# Side-chain substitutions in a minibinder against a DUF1579 protein

The target is a DUF1579 domain-containing protein from Nonomuraea.

Target sequence: MSNDPALQALARLVGTWKITGGHEGTVTYRWMNDHFLQQDVRLGDTFGIEIIGRERKLMAEPGADITSRYYGDDGSTLGYTYEILGDTLTIWAGERGSPAYYQGTFSADDTTLNGAWVYPGGGGYISNAERVS

Starting binder sequence: QEPADHEKSLVIVAEYLTNEQTQEAIRLARNGDYDAYNRLIDEEAKNADDPERVKRFLRYGIKVMIALEDGKRRLH

Backbone model:
């Protein structure tokens, strides 16, 4: 891994997790290459993939934020922004600061990540992860 | 002119409606009380720089939240 500590922090996600709470299923994170983490998602009856990293146009500098795009089995897409700060993972739906976001806390041994999604109107749901591998 | 950015619609809902108003809008839309629903949206958008644009985003954002509650759309 290079001189990108924020991107390197995403390594804490690598592996397979059982998801419980509002939606149940399995997610698997793996590095595609030195620049992008791939998440394979299977929650309930839905599945998709998400590519996470610092996007750049050809010959340009990478973006300041770590962002992603999810591609769902219904043809829909959603963009996100990721940040790990200490033991806290924040995922904003869309740009940093979005009112629709996930926030969760890694256990000290990275075997659990417990948190929740929130969105406007006081809505939300718990989304907890337990490492399978 | 449909909003192209689902995430932006959620930002605009949070900007123009309180959580309580958002829940009321969802309830009104689900119950088919479109007169009351439209009055709520119109009232809260009326002082925006571009009220028609804001109303479109608010209506779209309410649809998105209903889909989230119904499990037809996922945040993860």
């Amino acid at each position: 891994m290079s001189n990108d500590p924020a991107l390197q922090a995403l390594a804490r996600l690598v592996g397979t997790w059982k998801i419980t709470g509002g939606h149940e299923g399995t997610v698997t994170y793996r590095w595609m290459n030195d620049h992008f983490l791939q998440q394979d998602v299977r929650l309930g009856d839905t599945f998709g993939i998400e590519i996470i990293g610092r996007e750049r146009k050809l010959m340009a500098e990478p973006g300041a934020d770590i962002t992603s795009r999810y591609y769902g089995d219904d043809g829909s897409t959603l963009g996100y922004t990721y940040e790990i700060l200490g033991d806290t993972l924040t995922i904003w739906a869309g740009e940093r600061g979005s009112p629709a976001y996930y926030q969760g806390t890694f256990s000290a041994d990275d075997t659990t990540l417990n948190g929740a999604w929130v969105y406007p109107g006081g809505g939300g749901y718990i989304s907890n992860a337990e490492r399978v591998s | 002119q449909e909003p192209a950015d689902h995430e932006k619609s959620l930002v605009i809902v949070a900007e123009y409606l309180t959580n309580e108003q958002t829940q009321e809008a969802i309830r009104l839309a689900r119950n088919g009380d479109y007169d009351a629903y439209n009055r709520l949206i119109d009232e809260e958008a009326k002082n925006a720089d571009d009220p028609e644009r804001v109303k479109r985003f608010l209506r779209y954002g309410i649809k998105v939240m209903i889909a989230l509650e119904d499990g037809k759309r996922r945040l993860h």

All structures and binding effects here are computational predictions, and it would take experiments to confirm them.

## Helices 1 and 2

The first variant, Q23D, underperforms the starting sequence in silico. Gln23, on binder helix 2, rests against target Gly121 and hydrogen-bonds to its backbone. Aspartate is shorter and has no amide to donate a hydrogen bond, so it may suit this loop poorly, although the variant gives no reliable pose to check.

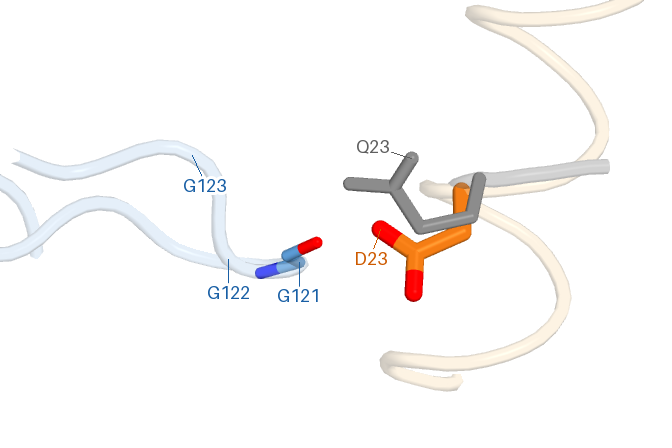
Q23D beside target Gly121, Gly122 and Gly123, with the old side chain in gray, the new one in orange and target residues in blue. Here and below, any dashes link polar atoms that lie close in one sampled model; some don't hold up in repeat predictions, and the text doesn't count them.

E7A+V13R, on helix 1, lowers predicted affinity. Binder Glu7 hydrogen-bonds to the backbone of target Gly79 and lies against Ala93 and Gly94, while binder Val13 only grazes target Pro120. The variant cannot be placed with confidence, and either the missing carboxylate or the bulky new arginine could be responsible.

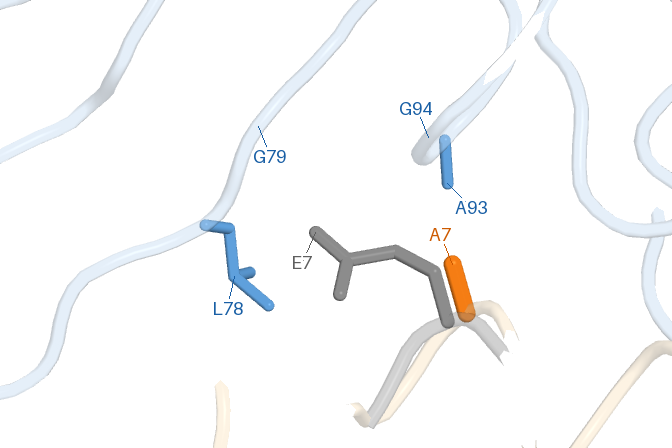
E7A near target Leu78, Gly79, Ala93 and Gly94, with the variant laid onto the parent's pose.

With N19S, on helix 2, predicted affinity is lower. Binder Asn19 hydrogen-bonds to the backbone of target Gly121 and Gly122. Glycines offer mainly backbone to bind, and serine may be too short to reach it, but the variant's pose is uncertain.

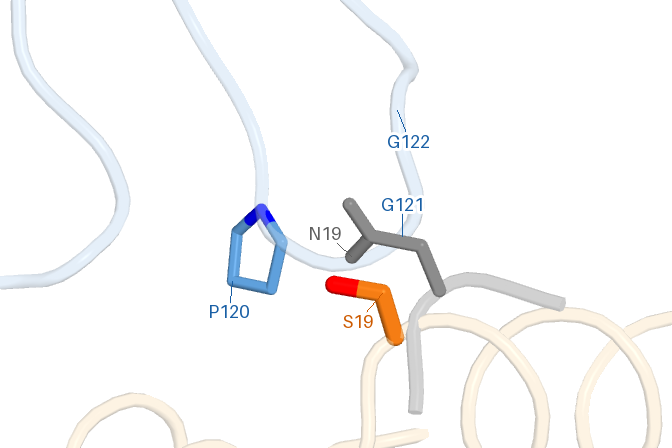
N19S next to target Pro120, Gly121 and Gly122.

## The C-terminal tail

L75F outperforms the starting sequence in silico by a wide margin. Leu75, in the binder's tail, touches target Trp117 and Tyr119 and bonds through its backbone to Tyr80. Phe75 keeps that packing and extends it to target Tyr80, Ala93, Ala100 and Tyr125, with its backbone now bonding to Tyr125. The broad ring probably fills this aromatic pocket better, and binder Arg74 also gains a hydrogen bond to target Thr46. This variant becomes the parent sequence, the basis for subsequent substitutions and comparisons.

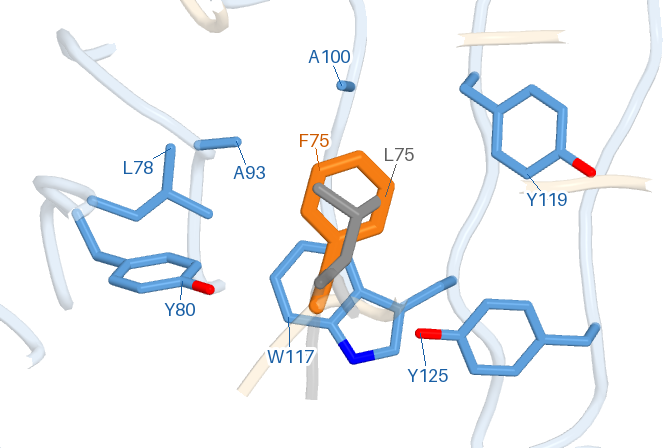
L75F among target Tyr80, Ala93, Ala100, Trp117, Tyr119 and Tyr125.

Next door, H76F gives lower predicted affinity than the parent sequence. Binder His76 sits against target Tyr70 and makes backbone hydrogen bonds to Gln39 and Tyr80. Phe76 only brushes target residues such as Leu43 and Trp117, and binder Phe75 loses its packing against target Tyr125. A nonpolar ring seems to seat the end of the chain less well.

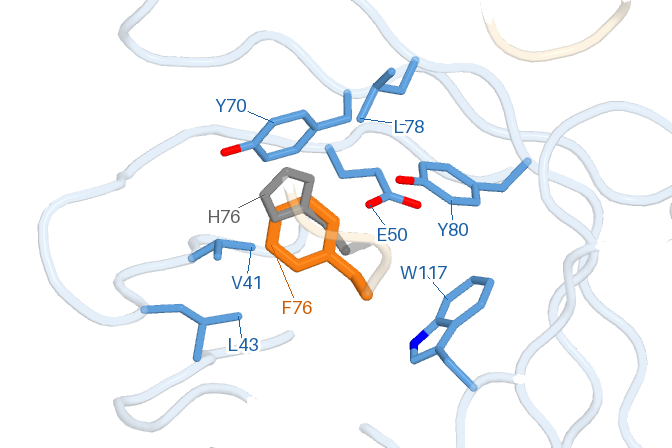
H76F with target Leu43, Glu50, Tyr70, Tyr80 and Trp117.

Predicted affinity is far lower for F75M. Methionine is hydrophobic, but it is flexible and lacks the flat face that binder Phe75 presents to target Tyr80, Trp117, Tyr119 and Tyr125. No dependable pose emerges, so the pocket's preference for a ring is an inference.

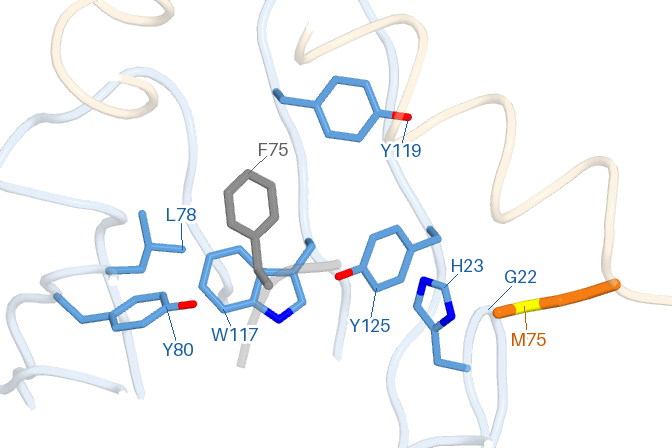
F75M laid onto the parent's pose, near target Tyr80, Trp117, Tyr119 and Tyr125.

## Helix 4 and the adjoining tail

E69F strongly underperforms in silico. Glu69, on binder helix 4, hardly reaches target Tyr119, whereas Phe69 settles against Tyr119 and Gly123. Meanwhile, binder Phe75, Arg74 and Leu10 lose contact with target Tyr119, Leu43 and Pro120, respectively. The added ring may compete for Tyr119 and disturb more valuable packing.

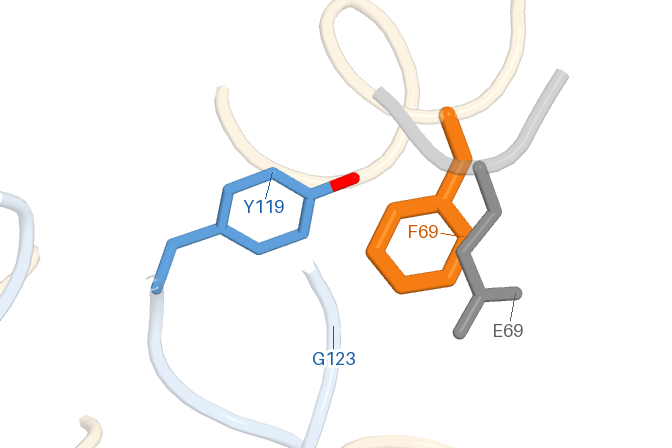
E69F beside target Tyr119 and Gly123.

R74I sharply lowers the predicted affinity of this parent sequence. Binder Arg74 lies along target His23 and Leu43, hydrogen-bonding to His23, Thr46 and the Leu43 backbone. An isoleucine side chain cannot make those bonds, which may matter in this background, though the variant has no trustworthy pose.

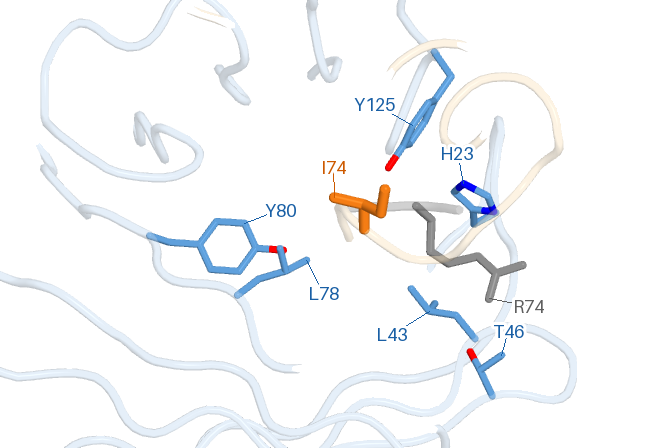
R74I with target His23, Leu43 and Thr46.

The double substitution L68V+H76W underperforms in silico. Binder Leu68 leans on target Tyr119, which the shorter valine only skims. Trp76 reaches target Trp117 but gives up the histidine's contacts with Gln39, Tyr70 and Tyr80, and binder Arg74 loses its bond to target Thr46. Either substitution could account for the decline.

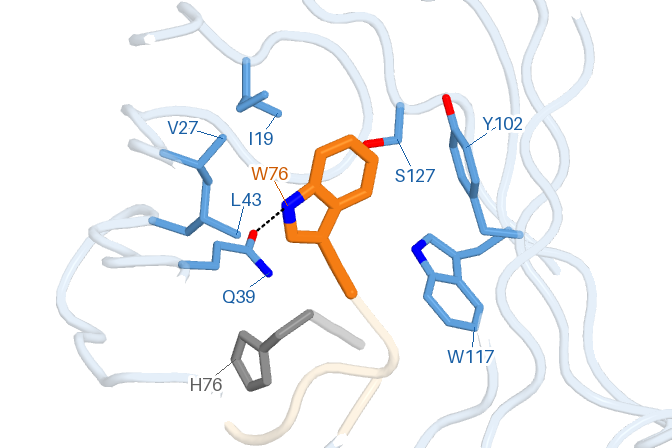
H76W among target Gln39, Leu43, Tyr102 and Trp117.

## Helix 1, with helix 4 and the tail

For A14T, predicted affinity is much lower. On binder helix 1, alanine and threonine both contact target Pro99 and Pro120, so the local contacts do not explain it. Elsewhere, binder Gln23 gains packing against target Gly121, but binder Phe75 loses packing against target Tyr119 and Tyr125. Perhaps the branched side chain nudges the binder enough to loosen its tail.

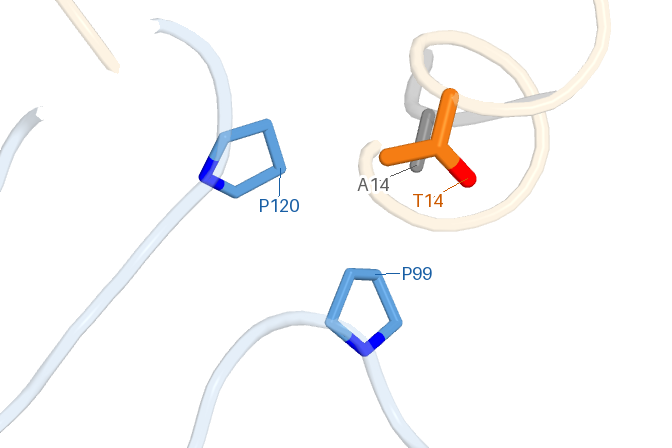
A14T against target Pro99 and Pro120.

E7A+R74I underperforms the parent sequence heavily in silico. Binder Ala7 keeps only the contact with target Gly94, losing the bond to Gly79, and binder Ile74 leaves target His23, Leu43 and Thr46 for Tyr70 and Tyr80. The whole binder shifts, and its Phe75 comes away from target Ala93 and Ala100. That weaker hold on the pocket plausibly contributes.

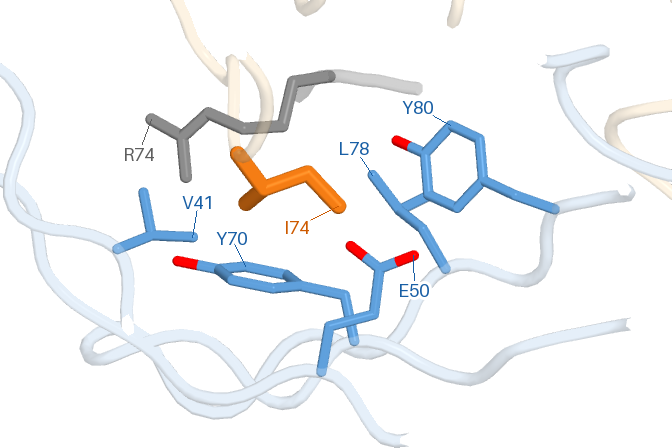
R74I near target Tyr70, Leu78 and Tyr80, with the parent binder laid onto the new pose.

H6Y yields higher predicted affinity. Both rings at this helix 1 position lie against target Leu78, and tyrosine may offer the leucine a larger nonpolar face. Binder Leu10 and Val13 also pick up target Ala100 and Pro120, respectively, and binder Asn19 gains a bond to the backbone of target Gly122, so the benefit could be indirect. H6Y joins L75F in the parent sequence.

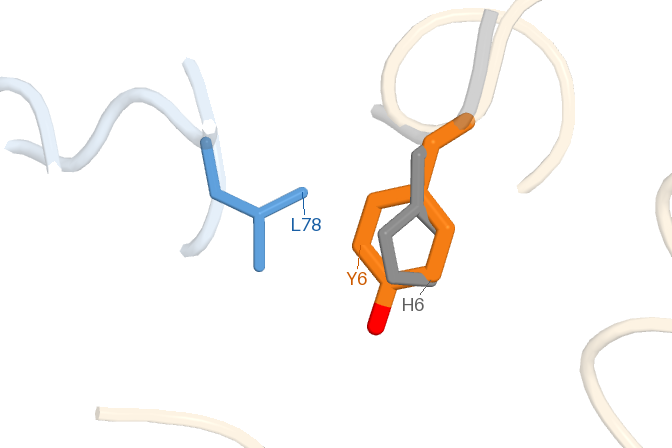
H6Y beside target Leu78.

Y6G+M65L outperforms that new parent in silico. Binder Gly6 has no lasting contact with the target, while Leu65 on helix 4 covers target Tyr119 and Pro120 as methionine does. Binder Val11 gains target Pro99 and binder Phe75 gains target Leu78, although helix 1 sheds some contacts with target Ala100 and Pro120. The less flexible leucine might fit better, or removing the tyrosine might free Leu78 for the tail, but this variant cannot separate the two. Both substitutions are carried forward.

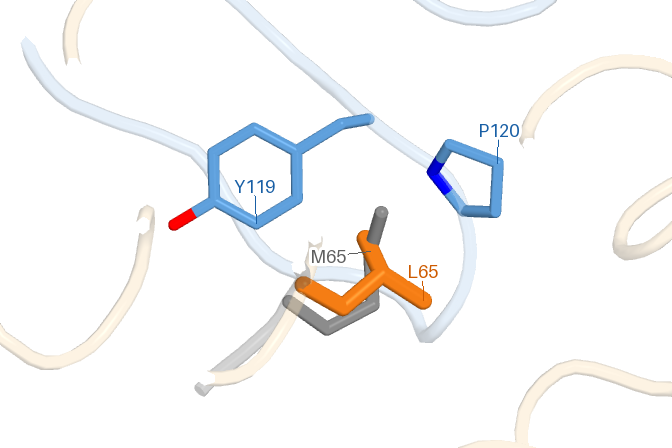
M65L against target Tyr119 and Pro120.

## Around binder positions 73 to 75

Predicted affinity is lower with G6Y+R74I. Binder Tyr6 contacts target Leu78 and Ala93, while Ile74 trades the arginine's contacts for a backbone hydrogen bond to target Tyr80. Binder Arg73 moves in against target Leu43 and Thr46, but binder Phe75 loses target Leu78 and Tyr80, which may be the more costly change.

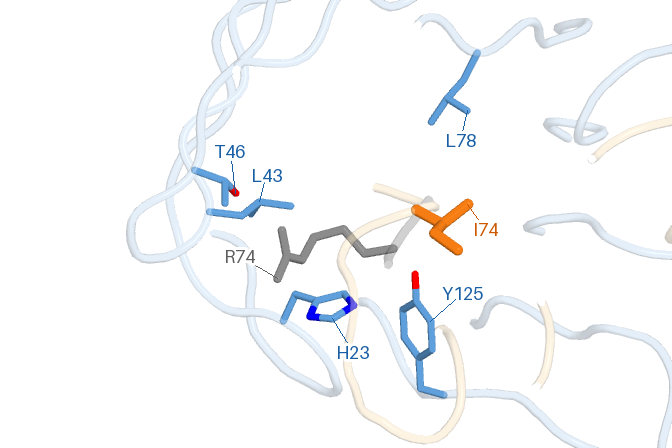
R74I, as part of G6Y+R74I, with target His23, Leu43, Thr46 and Leu78.

On its own, R74I leaves predicted affinity about the same, and the parent sequence keeps arginine. Ile74 retains the packing against target His23 and Leu43, and binder His76 takes over hydrogen bonding to target Thr46 while releasing Gln39. This compensation may be why a substitution so costly in an earlier parent is tolerated here. The result also points to G6Y as the liability in the preceding variant, at least alongside Leu65 and Ile74.

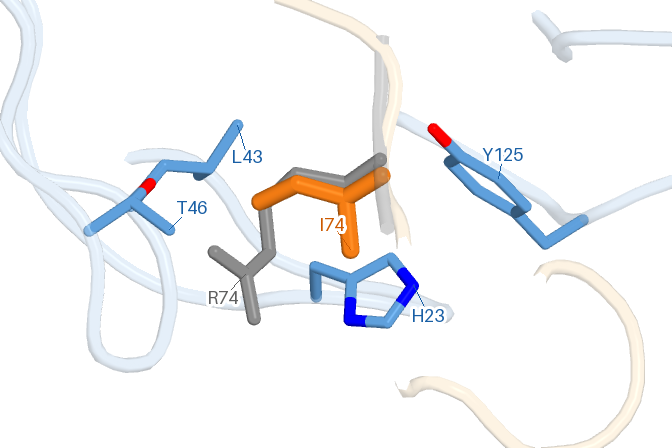
R74I beside target His23, Leu43, Thr46 and Tyr125.

The reversion F75L greatly underperforms in silico. Binder Phe75 spans target Leu78, Tyr80, Ala93, Ala100 and Trp117, whereas leucine packs against Trp117 alone. Its backbone bonds to target Trp117 and Tyr125 apparently cannot make up for an underfilled pocket.

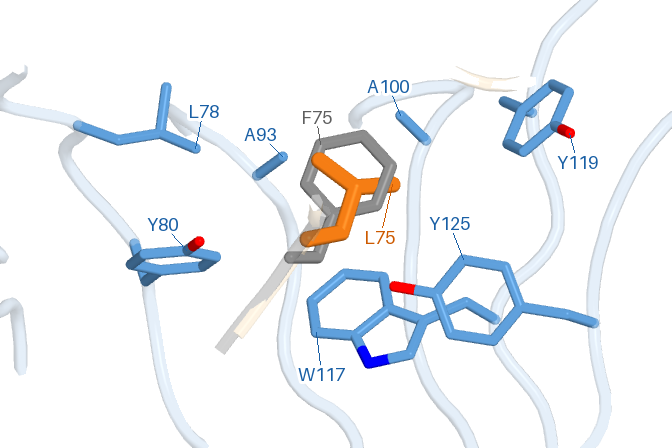
F75L among target Leu78, Tyr80, Ala93, Ala100 and Trp117.

R73Y performs on a par with the parent sequence in silico and is not kept. Binder Arg73 only glances off target His23, Asp74 and Ser76, and tyrosine is just as loosely engaged with target Leu78 and Tyr80. Binder Arg74 exchanges its bonds to target His23 and Thr46 for a bond to the Gly22 backbone, suggesting that this stretch has several comparable arrangements.

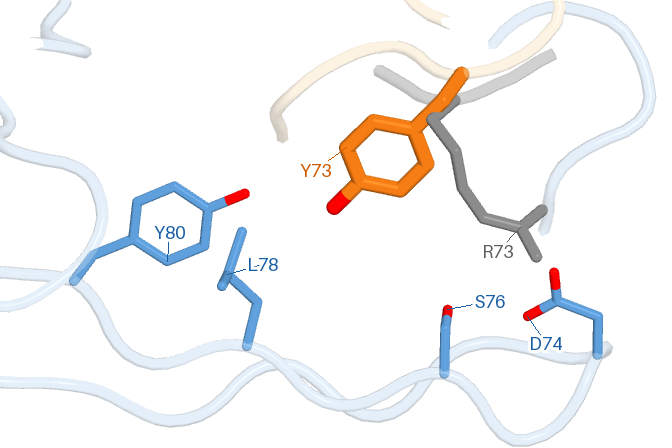
R73Y near target Asp74, Ser76, Leu78 and Tyr80.

In the current parent sequence, E7A+R74I leaves predicted affinity essentially unchanged and is not adopted. Binder Ala7 touches target Ala93 in place of the glutamate's contacts with Leu78, Gly79 and Gly94. Binder Ile74 stays against target His23, Leu43 and Thr46, and binder His76 also reaches Leu43. The same pair shifts the earlier parent's pose, so the Gly6 and Leu65 background seems less dependent on these polar side chains.

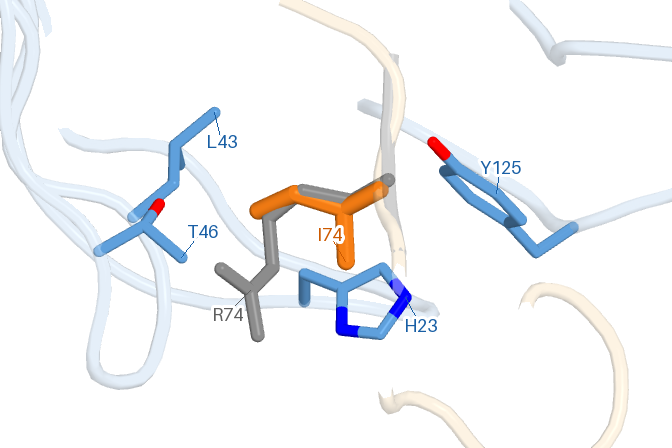
R74I, as part of E7A+R74I, with target His23, Leu43, Thr46 and Tyr125.

## The interface as a whole

The best design overall is H6G+M65L+L75F relative to the start, with far higher predicted affinity and a confidently modelled interface.

Final binder sequence: QEPADGEKSLVIVAEYLTNEQTQEAIRLARNGDYDAYNRLIDEEAKNADDPERVKRFLRYGIKVLIALEDGKRRFH

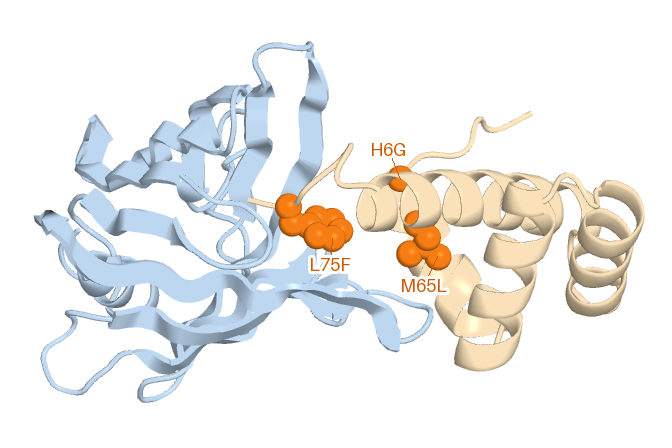
The final complex, with the target in pale blue, the binder in pale orange and side chains that differ from the start as orange spheres.

Above all, the predictions favor phenylalanine at binder position 75, in the target pocket lined by Leu78, Tyr80, Ala93, Ala100 and Trp117. Leucine and methionine there give much lower predicted affinity. Beside it, they favor histidine over phenylalanine at position 76, and arginine at 74 is the safer choice because tolerance of isoleucine depends on the background. Position 73 accepts arginine or tyrosine.

Against target Pro99, Tyr119 and Pro120, the models favor a compact nonpolar binder surface made of Leu10, Val11, a small Ala14, Leu68, and Leu65 in combination with Gly6. For the backbone of target Gly121 and Gly122, they favor the amides of binder Asn19 and Gln23 over serine and aspartate, respectively. Binder Glu7 adds a bond to target Gly79 but appears dispensable in the final background. The predictions argue against extra bulk at binder positions 14 and 69, and more generally against new contacts that come at the expense of Phe75's fit in its pocket.